The target was a bacterial protein containing a cupin type-2 domain, a fold built from β-strands. The site lay across several of these strands and adjoining loops, including both ends of the chain, and the binder was a three-helix miniprotein of 73 residues. All structures and binding outcomes described here were computed rather than measured.

Target sequence: MKNLFDKKNIDWSKEISEILATGSNVRVERIVSTGQSSPKDFWYDQEEFEWVCVIQGEGIIDWADGARRTLKVGDWVLISPHEKHRVSSTTKEPPCIWLAFFWKE

Starting binder sequence: SSSEAVESFLRHAEENMELFAEVIAESSDEALERLAEIASSLGGEEIAEFFARLAELAREKRERKRREEEGSS

The two are predicted to dock like this:
């Protein structure tokens, strides 16, 4: 049985990503951060669309155009392909858990 | 580009709603309640409506599982 709040897959030294489900051109991931953030000057530039929601803790996403969103439990964003973004902060206690839905057109 | 993302999300999320609801339904009542709260607080946009339908579907799946565990055996 899968559980979005399952603490057994938490690594306090690094971010852990787990694929929960896959479909045609889609996947659902559970991502657990324990205070990790993107390296300085690193920007994700991904091929997929992404819907991502914080379901535990808090996280901050920055966009290259200067936009910033602080995401608390229940907050989400949509990210388009090649939309440069990074995670500037995540909570450590409690761990920040993300639920992400990735897809391609 | 952001309107494109919304349209693309709705198309693909709607097509995979059962998959998404199944993932959510297997977690916890707490997760379902939080999704329902998000949907109700976001206003009357198509994305908010999708999340309301998703939360309802996930809750129904949880309730069906609960009844089957309790009443059928």
């Amino acid at each position: 049985m899968k559980n979005l709040f399952d603490k057994k897959n938490i690594d306090w030294s690094k971010e852990i990503s787990e694929i929960l489900a896959t479909g045609s051109n889609v996947r659902v991931e559970r991502i657990v951060s324990t205070g990790q953030s993107s390296p300085k000057d690193f920007w994700y530039d991904q091929e997929e669309f992404e819907w991502v929601c914080v379901i535990q803790g808090e996280g901050i996403i920055d966009w290259a155009d200067g936009a910033r969103r602080t995401l608390k439990v229940g907050d989400w964003v949509l990210i388009s392909p090649h939309e440069k973004h990074r995670v500037s902060s995540t909570t450590k206690e409690p761990p920040c858990i993300w639920l992400a839905f990735f897809w391609k057109e | 580009s952001s309107s494109e993302a919304v349209e693309s999300f709705l198309r693909h999320a709607e097509e995979n709603m059962e998959l998404f609801a199944e993932v959510i339904a297997e977690s916890s009542d707490e997760a379902l309640e939080r999704l329902a709260e998000i949907a109700s607080s976001l206003g009357g946009e198509e994305i908010a409506e999708f999340f309301a339908r998703l939360a309802e579907l996930a809750r129904e799946k949880r309730e069906r599982k609960r009844r089957e565990e309790e009443g059928s055996s």

In the starting model, helix 1 of the binder ran over the target's Phe49, Trp51, Leu78, Phe101 and Trp103 and continued towards Leu20 and Ala21. Helix 2 lay near the target's Phe5 and Gly74, and helix 3 near Trp51 and Trp76. Each variant was made from, and compared with, the best design up to that point, termed the reference. All mutations were in the binder.

H12G was predicted to leave the binder holding the target less tightly. In helix 1, His12 had rested against the target's Trp103 and Glu105 and hydrogen-bonded to the backbone of Lys104. With glycine, no reliable complex was modelled, possibly because it offers no side chain and tends to destabilize helices. The starting design remained the reference.

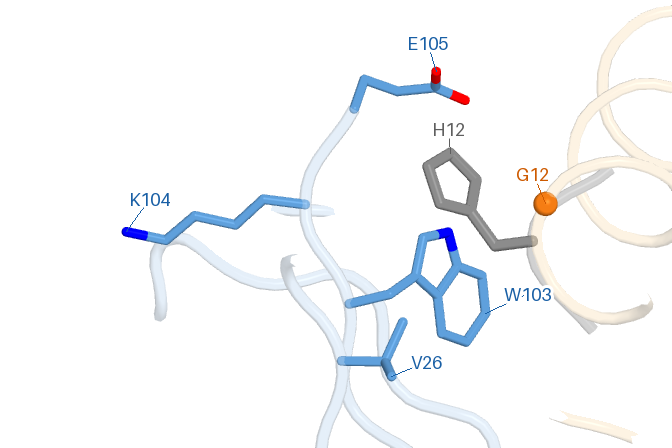
H12G laid onto the earlier design's pose near target Val26, Trp103, Lys104 and Glu105, with the old side chain gray, the new one orange and target residues blue. In every panel, a dashed line is a polar contact in that particular model; the text follows the consensus of the predictions, so the two can differ.

The H12A variant was predicted to bind more avidly than the reference. Alanine gave up the hydrogen bond but nestled against the target's Phe101 and Trp103. Taken with the glycine result, this suggested that a small, helix-favoring side chain suited these rings better than either histidine or no side chain at all. H12A was carried forward.

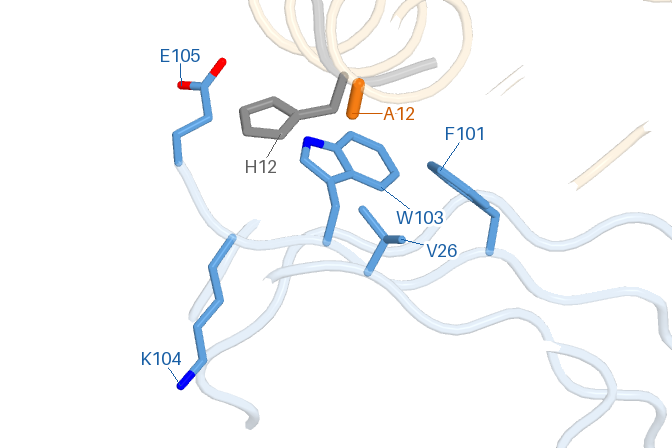
H12A with target Val26, Phe101, Trp103, Lys104 and Glu105.

The A13E mutant was expected to bind far less avidly than the reference. The binder's Ala13, also in helix 1, had only grazed the target's Phe101, and with glutamate the binder found no dependable placement. A larger, charged side chain was probably hard to accommodate beside that ring. The mutation was discarded.

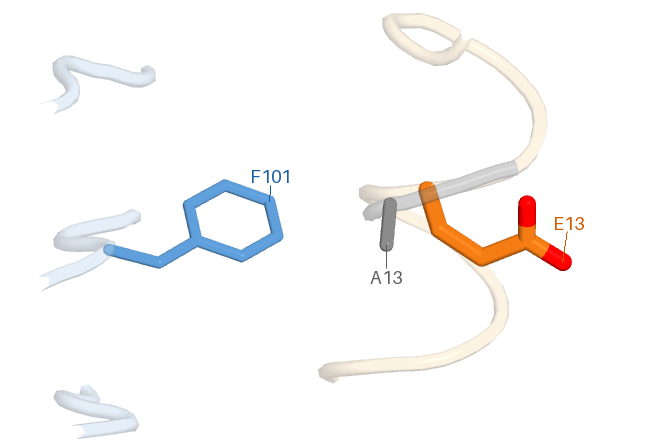
A13E beside target Phe101.

With F9I, predicted binding was much weaker. Phe9 of helix 1 had sat among the target's Trp51, Leu78, Phe101 and Trp103, whereas the isoleucine variant could not be placed with confidence. Although hydrophobic, isoleucine is smaller and β-branched, and presumably could not replace a flat ring in this largely aromatic pocket. Phe9 was retained.

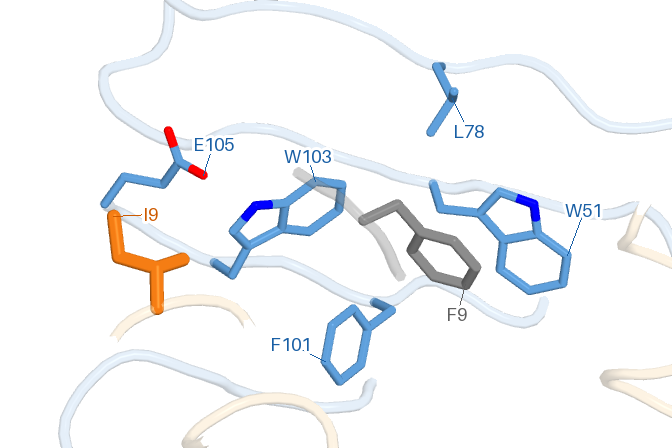
F9I laid onto the earlier design's pose, with target Trp51, Leu78, Phe101, Trp103 and Glu105.

E26Q probably left the binder holding the target about as tightly, according to the prediction. Glu26, at the end of helix 1, had formed a backbone-to-backbone hydrogen bond with the target's Lys2, while glutamine only brushed Met1 and Lys2. Neither the charge nor that bond appeared decisive, and the reference was unchanged.

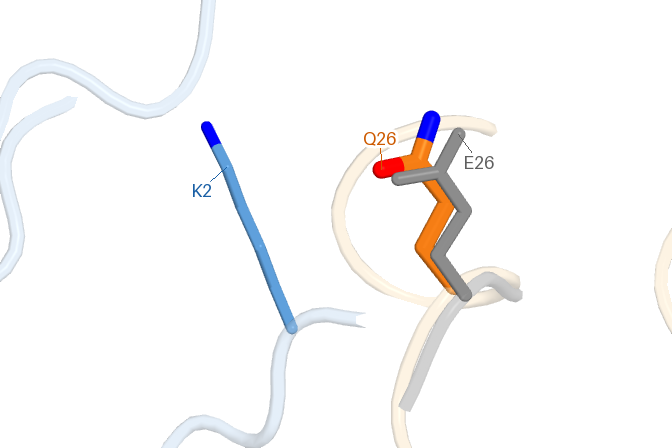
E26Q near target Lys2.

The I47T variant was predicted to bind far less avidly than the reference. Ile47, in helix 3, had lain against the target's Trp51 and Trp76, and no credible pose emerged with threonine. Threonine keeps the β-branch but is shorter and carries a hydroxyl, so it was likely a poor cover for the indole rings. Ile47 was kept.

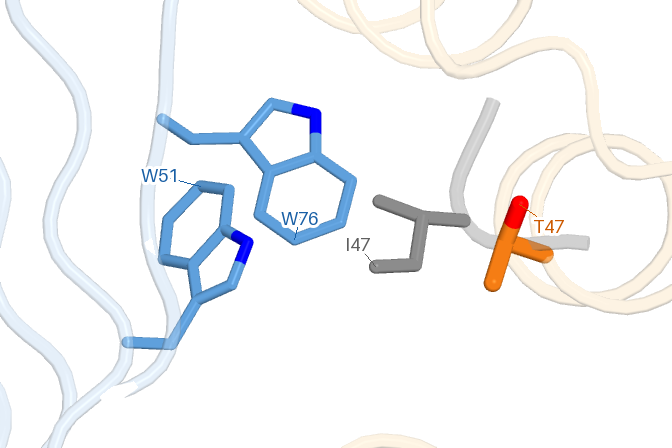
I47T with target Trp51 and Trp76.

The mutant combining F9L, A31G and R34K was expected to bind much less avidly than the reference. Phe9 had occupied the aromatic pocket, while Ala31 and Arg34 of helix 2 had both contacted the target's Phe5. The altered binder had no reliable pose. This variant alone could not apportion the loss among its mutations, and none was adopted.

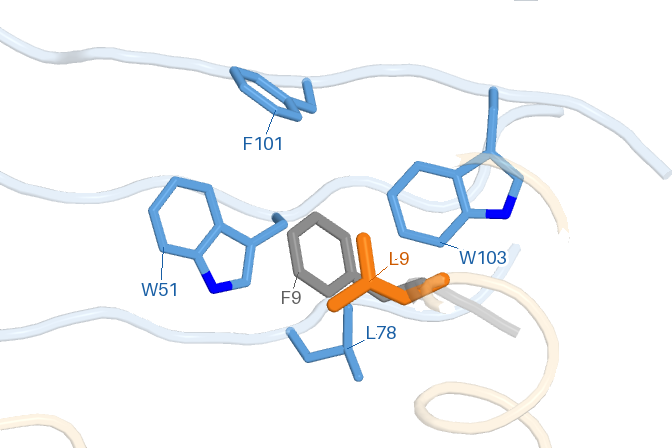
The F9L mutation of the combined variant, with target Trp51, Leu78, Phe101 and Trp103.

With A13V, computed binding was far weaker. Valine engaged the target's Phe101 more fully than alanine had, and the binder's Ser8 gained a contact with Phe49. Elsewhere, however, the binder's Ser28 lost its hydrogen bond to Asn3, and its Leu35 lost contact with Leu4. As with glutamate, extra bulk at position 13 seemed to disturb the overall fit, so alanine stayed.

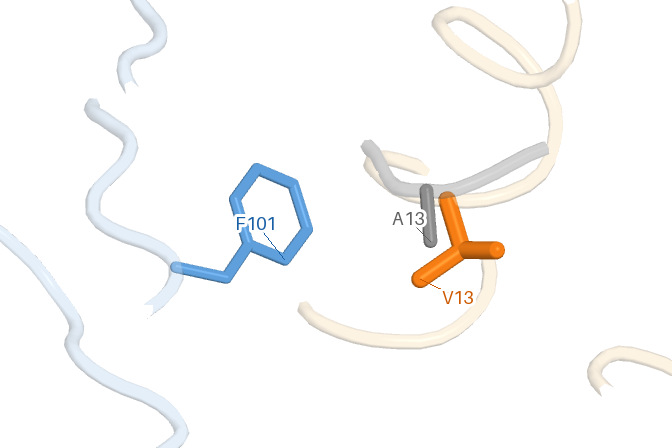
A13V beside target Phe101.

F9L on its own was predicted to leave the binder holding the target far less tightly. The contacts of Phe9 with the target's Trp51, Leu78, Phe101 and Trp103 again gave way to an uncertain pose, suggesting that leucine fitted the pocket no better than isoleucine. F9L was thus sufficient to explain the combined variant's result, leaving the effects of A31G and R34K unknown. It was not kept.

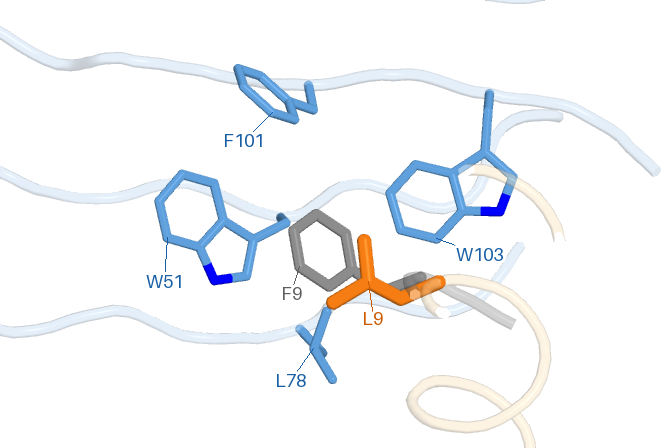
F9L with target Trp51, Leu78, Phe101 and Trp103.

The F9W variant was predicted to bind far less avidly than the reference. Tryptophan preserved aromatic character in the same pocket, yet no trustworthy complex was obtained. Since both aliphatic replacements and a larger ring had fared badly, the pocket appeared to require the particular size and shape of phenylalanine, which was retained.

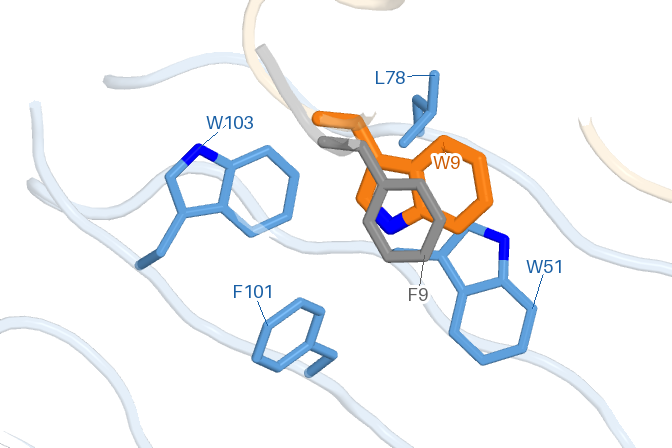
F9W with target Trp51, Leu78, Phe101 and Trp103.

The L42F mutant was expected to bind more avidly than the reference. In the loop between helices 2 and 3, Leu42 had contacted the target's Gly74 and Trp76. Phenylalanine kept those partners and extended to Trp51 and Cys53, although the binder's Leu35 lost contact with Leu4. The broader ring probably filled hydrophobic space that leucine had left open. This variant became the reference.

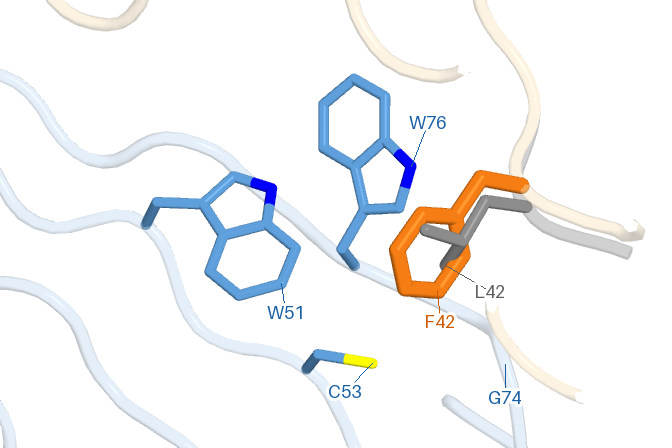
L42F with target Trp51, Cys53, Gly74 and Trp76.

With F51L, predicted binding was much weaker. The binder's Phe51, in helix 3, had pressed against the target's Trp51, which leucine scarcely reached. The binder's Phe42 also lost its contacts with Trp51 and Cys53, and its Gly43 lost a backbone hydrogen bond to Trp76. Phe51 therefore seemed to support the neighboring loop as well as meeting the target itself, and it was kept.

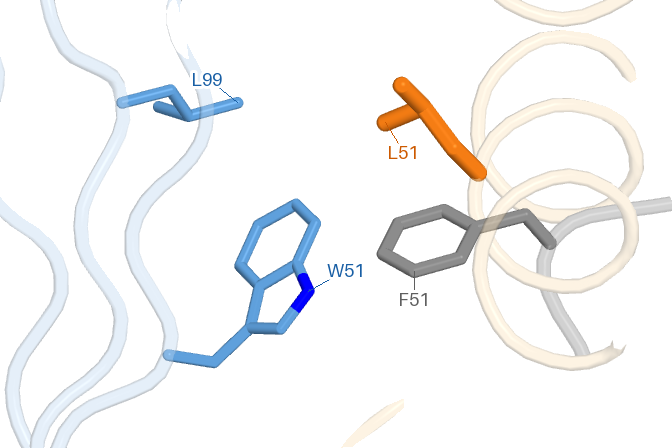
F51L with target Trp51 and Leu99.

S27Q was predicted to leave the binder holding the target far more tightly. Ser27, in the loop after helix 1, had only skimmed the target's Lys2, Asn3 and Leu4. Glutamine lay along Lys2 and Leu4 and hydrogen-bonded to the Leu4 backbone, while the binder's Leu35 regained contact with Leu4. Its length apparently brought a polar group within reach of the main chain, securing the target's N-terminal segment. S27Q was carried forward.

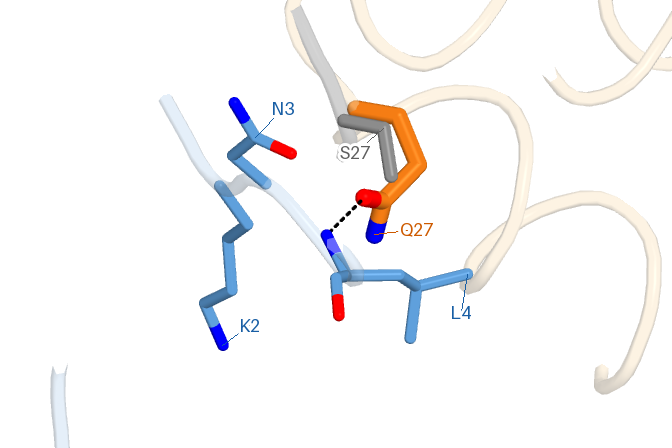
S27Q with target Lys2, Asn3 and Leu4.

The S28T variant was predicted to bind about as well as the reference. At this adjacent loop position, serine and threonine made the same backbone-to-backbone hydrogen bond with the target's Lys2. Such a bond does not involve the side chain, which probably explained why the added methyl mattered little. The reference was unchanged.

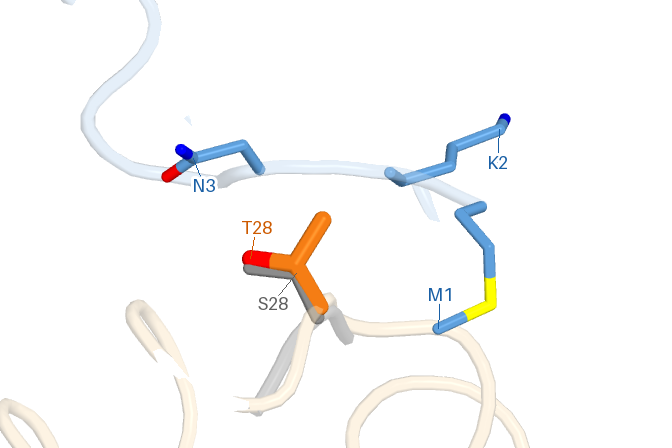
S28T with target Met1, Lys2 and Asn3.

The Q27A mutant was expected to bind far less avidly than the reference. Alanine made no persistent target contact, forfeiting glutamine's packing against Lys2 and Leu4 and its hydrogen bond. The binder's Glu26 also lost its backbone bond with Lys2, and its Leu35 lost contact with Phe5. Both short residues tested here thus seemed to lack the necessary reach, and Gln27 was retained.

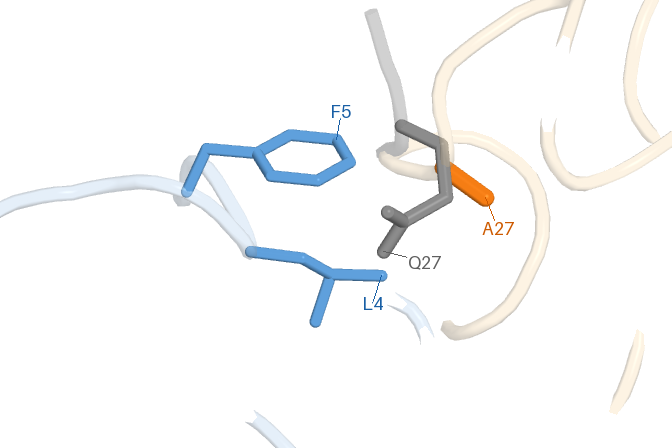
Q27A with target Leu4 and Phe5, the old binder laid onto the new pose.

With R11K, predicted binding was much as before. Arg11 of helix 1 had formed a salt bridge with the target's Glu105, whereas lysine made no steady contact. The bridge apparently contributed little, as is common for ion pairs exposed to water. The reference kept its arginine.

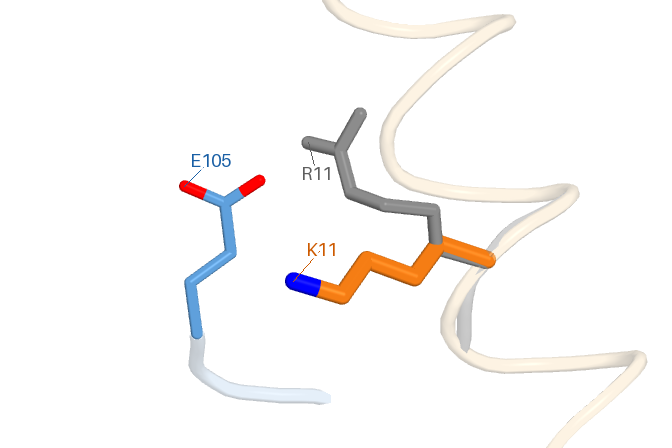
R11K near target Glu105.

E49R was predicted to leave the binder holding the target about as tightly. Neither glutamate nor arginine at this helix 3 position maintained contact with the target, so the charge reversal presumably lay outside the interface. It was not adopted.

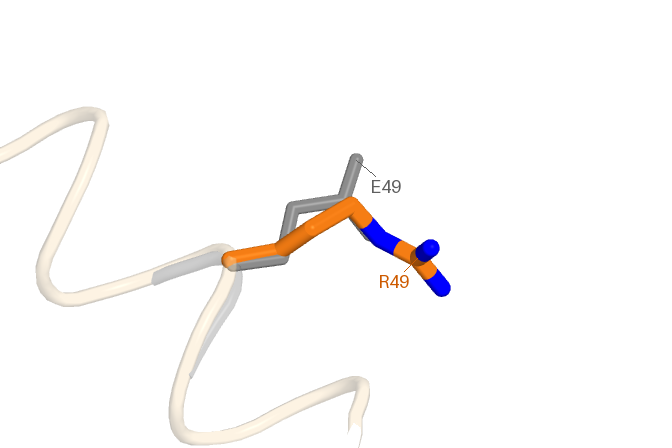
E49R, with no target residue close enough to be drawn.

The variant combining A5L, S28T and R62H was predicted to bind more avidly than the reference. In helix 1, Ala5 had contacted the target's Leu78, and leucine reached Phe49 as well. Thr28 kept the backbone bond with Lys2, and position 62 in helix 3 made no lasting target contact with either side chain. The binder's Ala13 and Leu35 gained contacts with Phe101 and Ile55, respectively, while its Val6 and Ser8 lost theirs with Leu78 and Phe49. Since S28T alone had been about neutral, added hydrophobic coverage by Leu5 was a plausible explanation, but A5L was never isolated. All three mutations were carried forward.

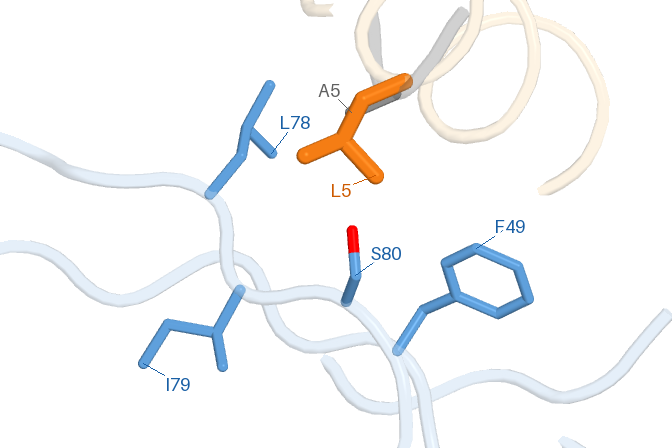
The A5L mutation of the combined variant, with target Phe49, Leu78, Ile79 and Ser80.

This variant, carrying A5L, H12A, S27Q, S28T, L42F and R62H, was the best design overall. Its interface was modelled with confidence, and its predicted binding was far stronger than that of the starting design.

Final binder sequence: SSSELVESFLRAAEENMELFAEVIAEQTDEALERLAEIASSFGGEEIAEFFARLAELAREKHERKRREEEGSS

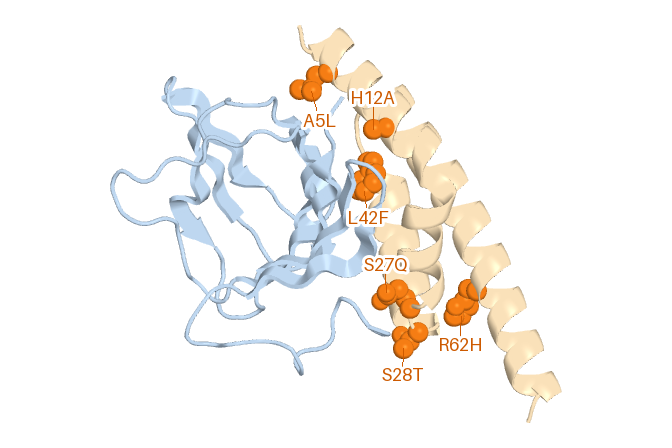
The whole final complex, with the target pale blue, the binder pale orange and side chains that differ from the start as orange spheres.

Overall, the predictions favored a binder that matched the target's aromatic surface closely in shape. The pocket formed by the target's Trp51, Leu78, Phe101 and Trp103 called for phenylalanine at binder position 9, with alanines at 12 and 13 beside Phe101. Around the target's Trp51 and Trp76, large hydrophobic side chains were preferred, namely the binder's Phe42, Ile47 and Phe51. At the target's N-terminus, the predictions favored glutamine at binder position 27, long enough to lie along Lys2 and Leu4 and polar enough to bond with the backbone. Leucine at position 5 may have helped, while the single mutations tested at 11, 26, 28 and 49 made little difference. The predictions disfavored every tested replacement of Phe9, glycine or histidine at 12, added bulk at 13, a short side chain at 27, and smaller or more polar residues against the target's Trp51 and Trp76.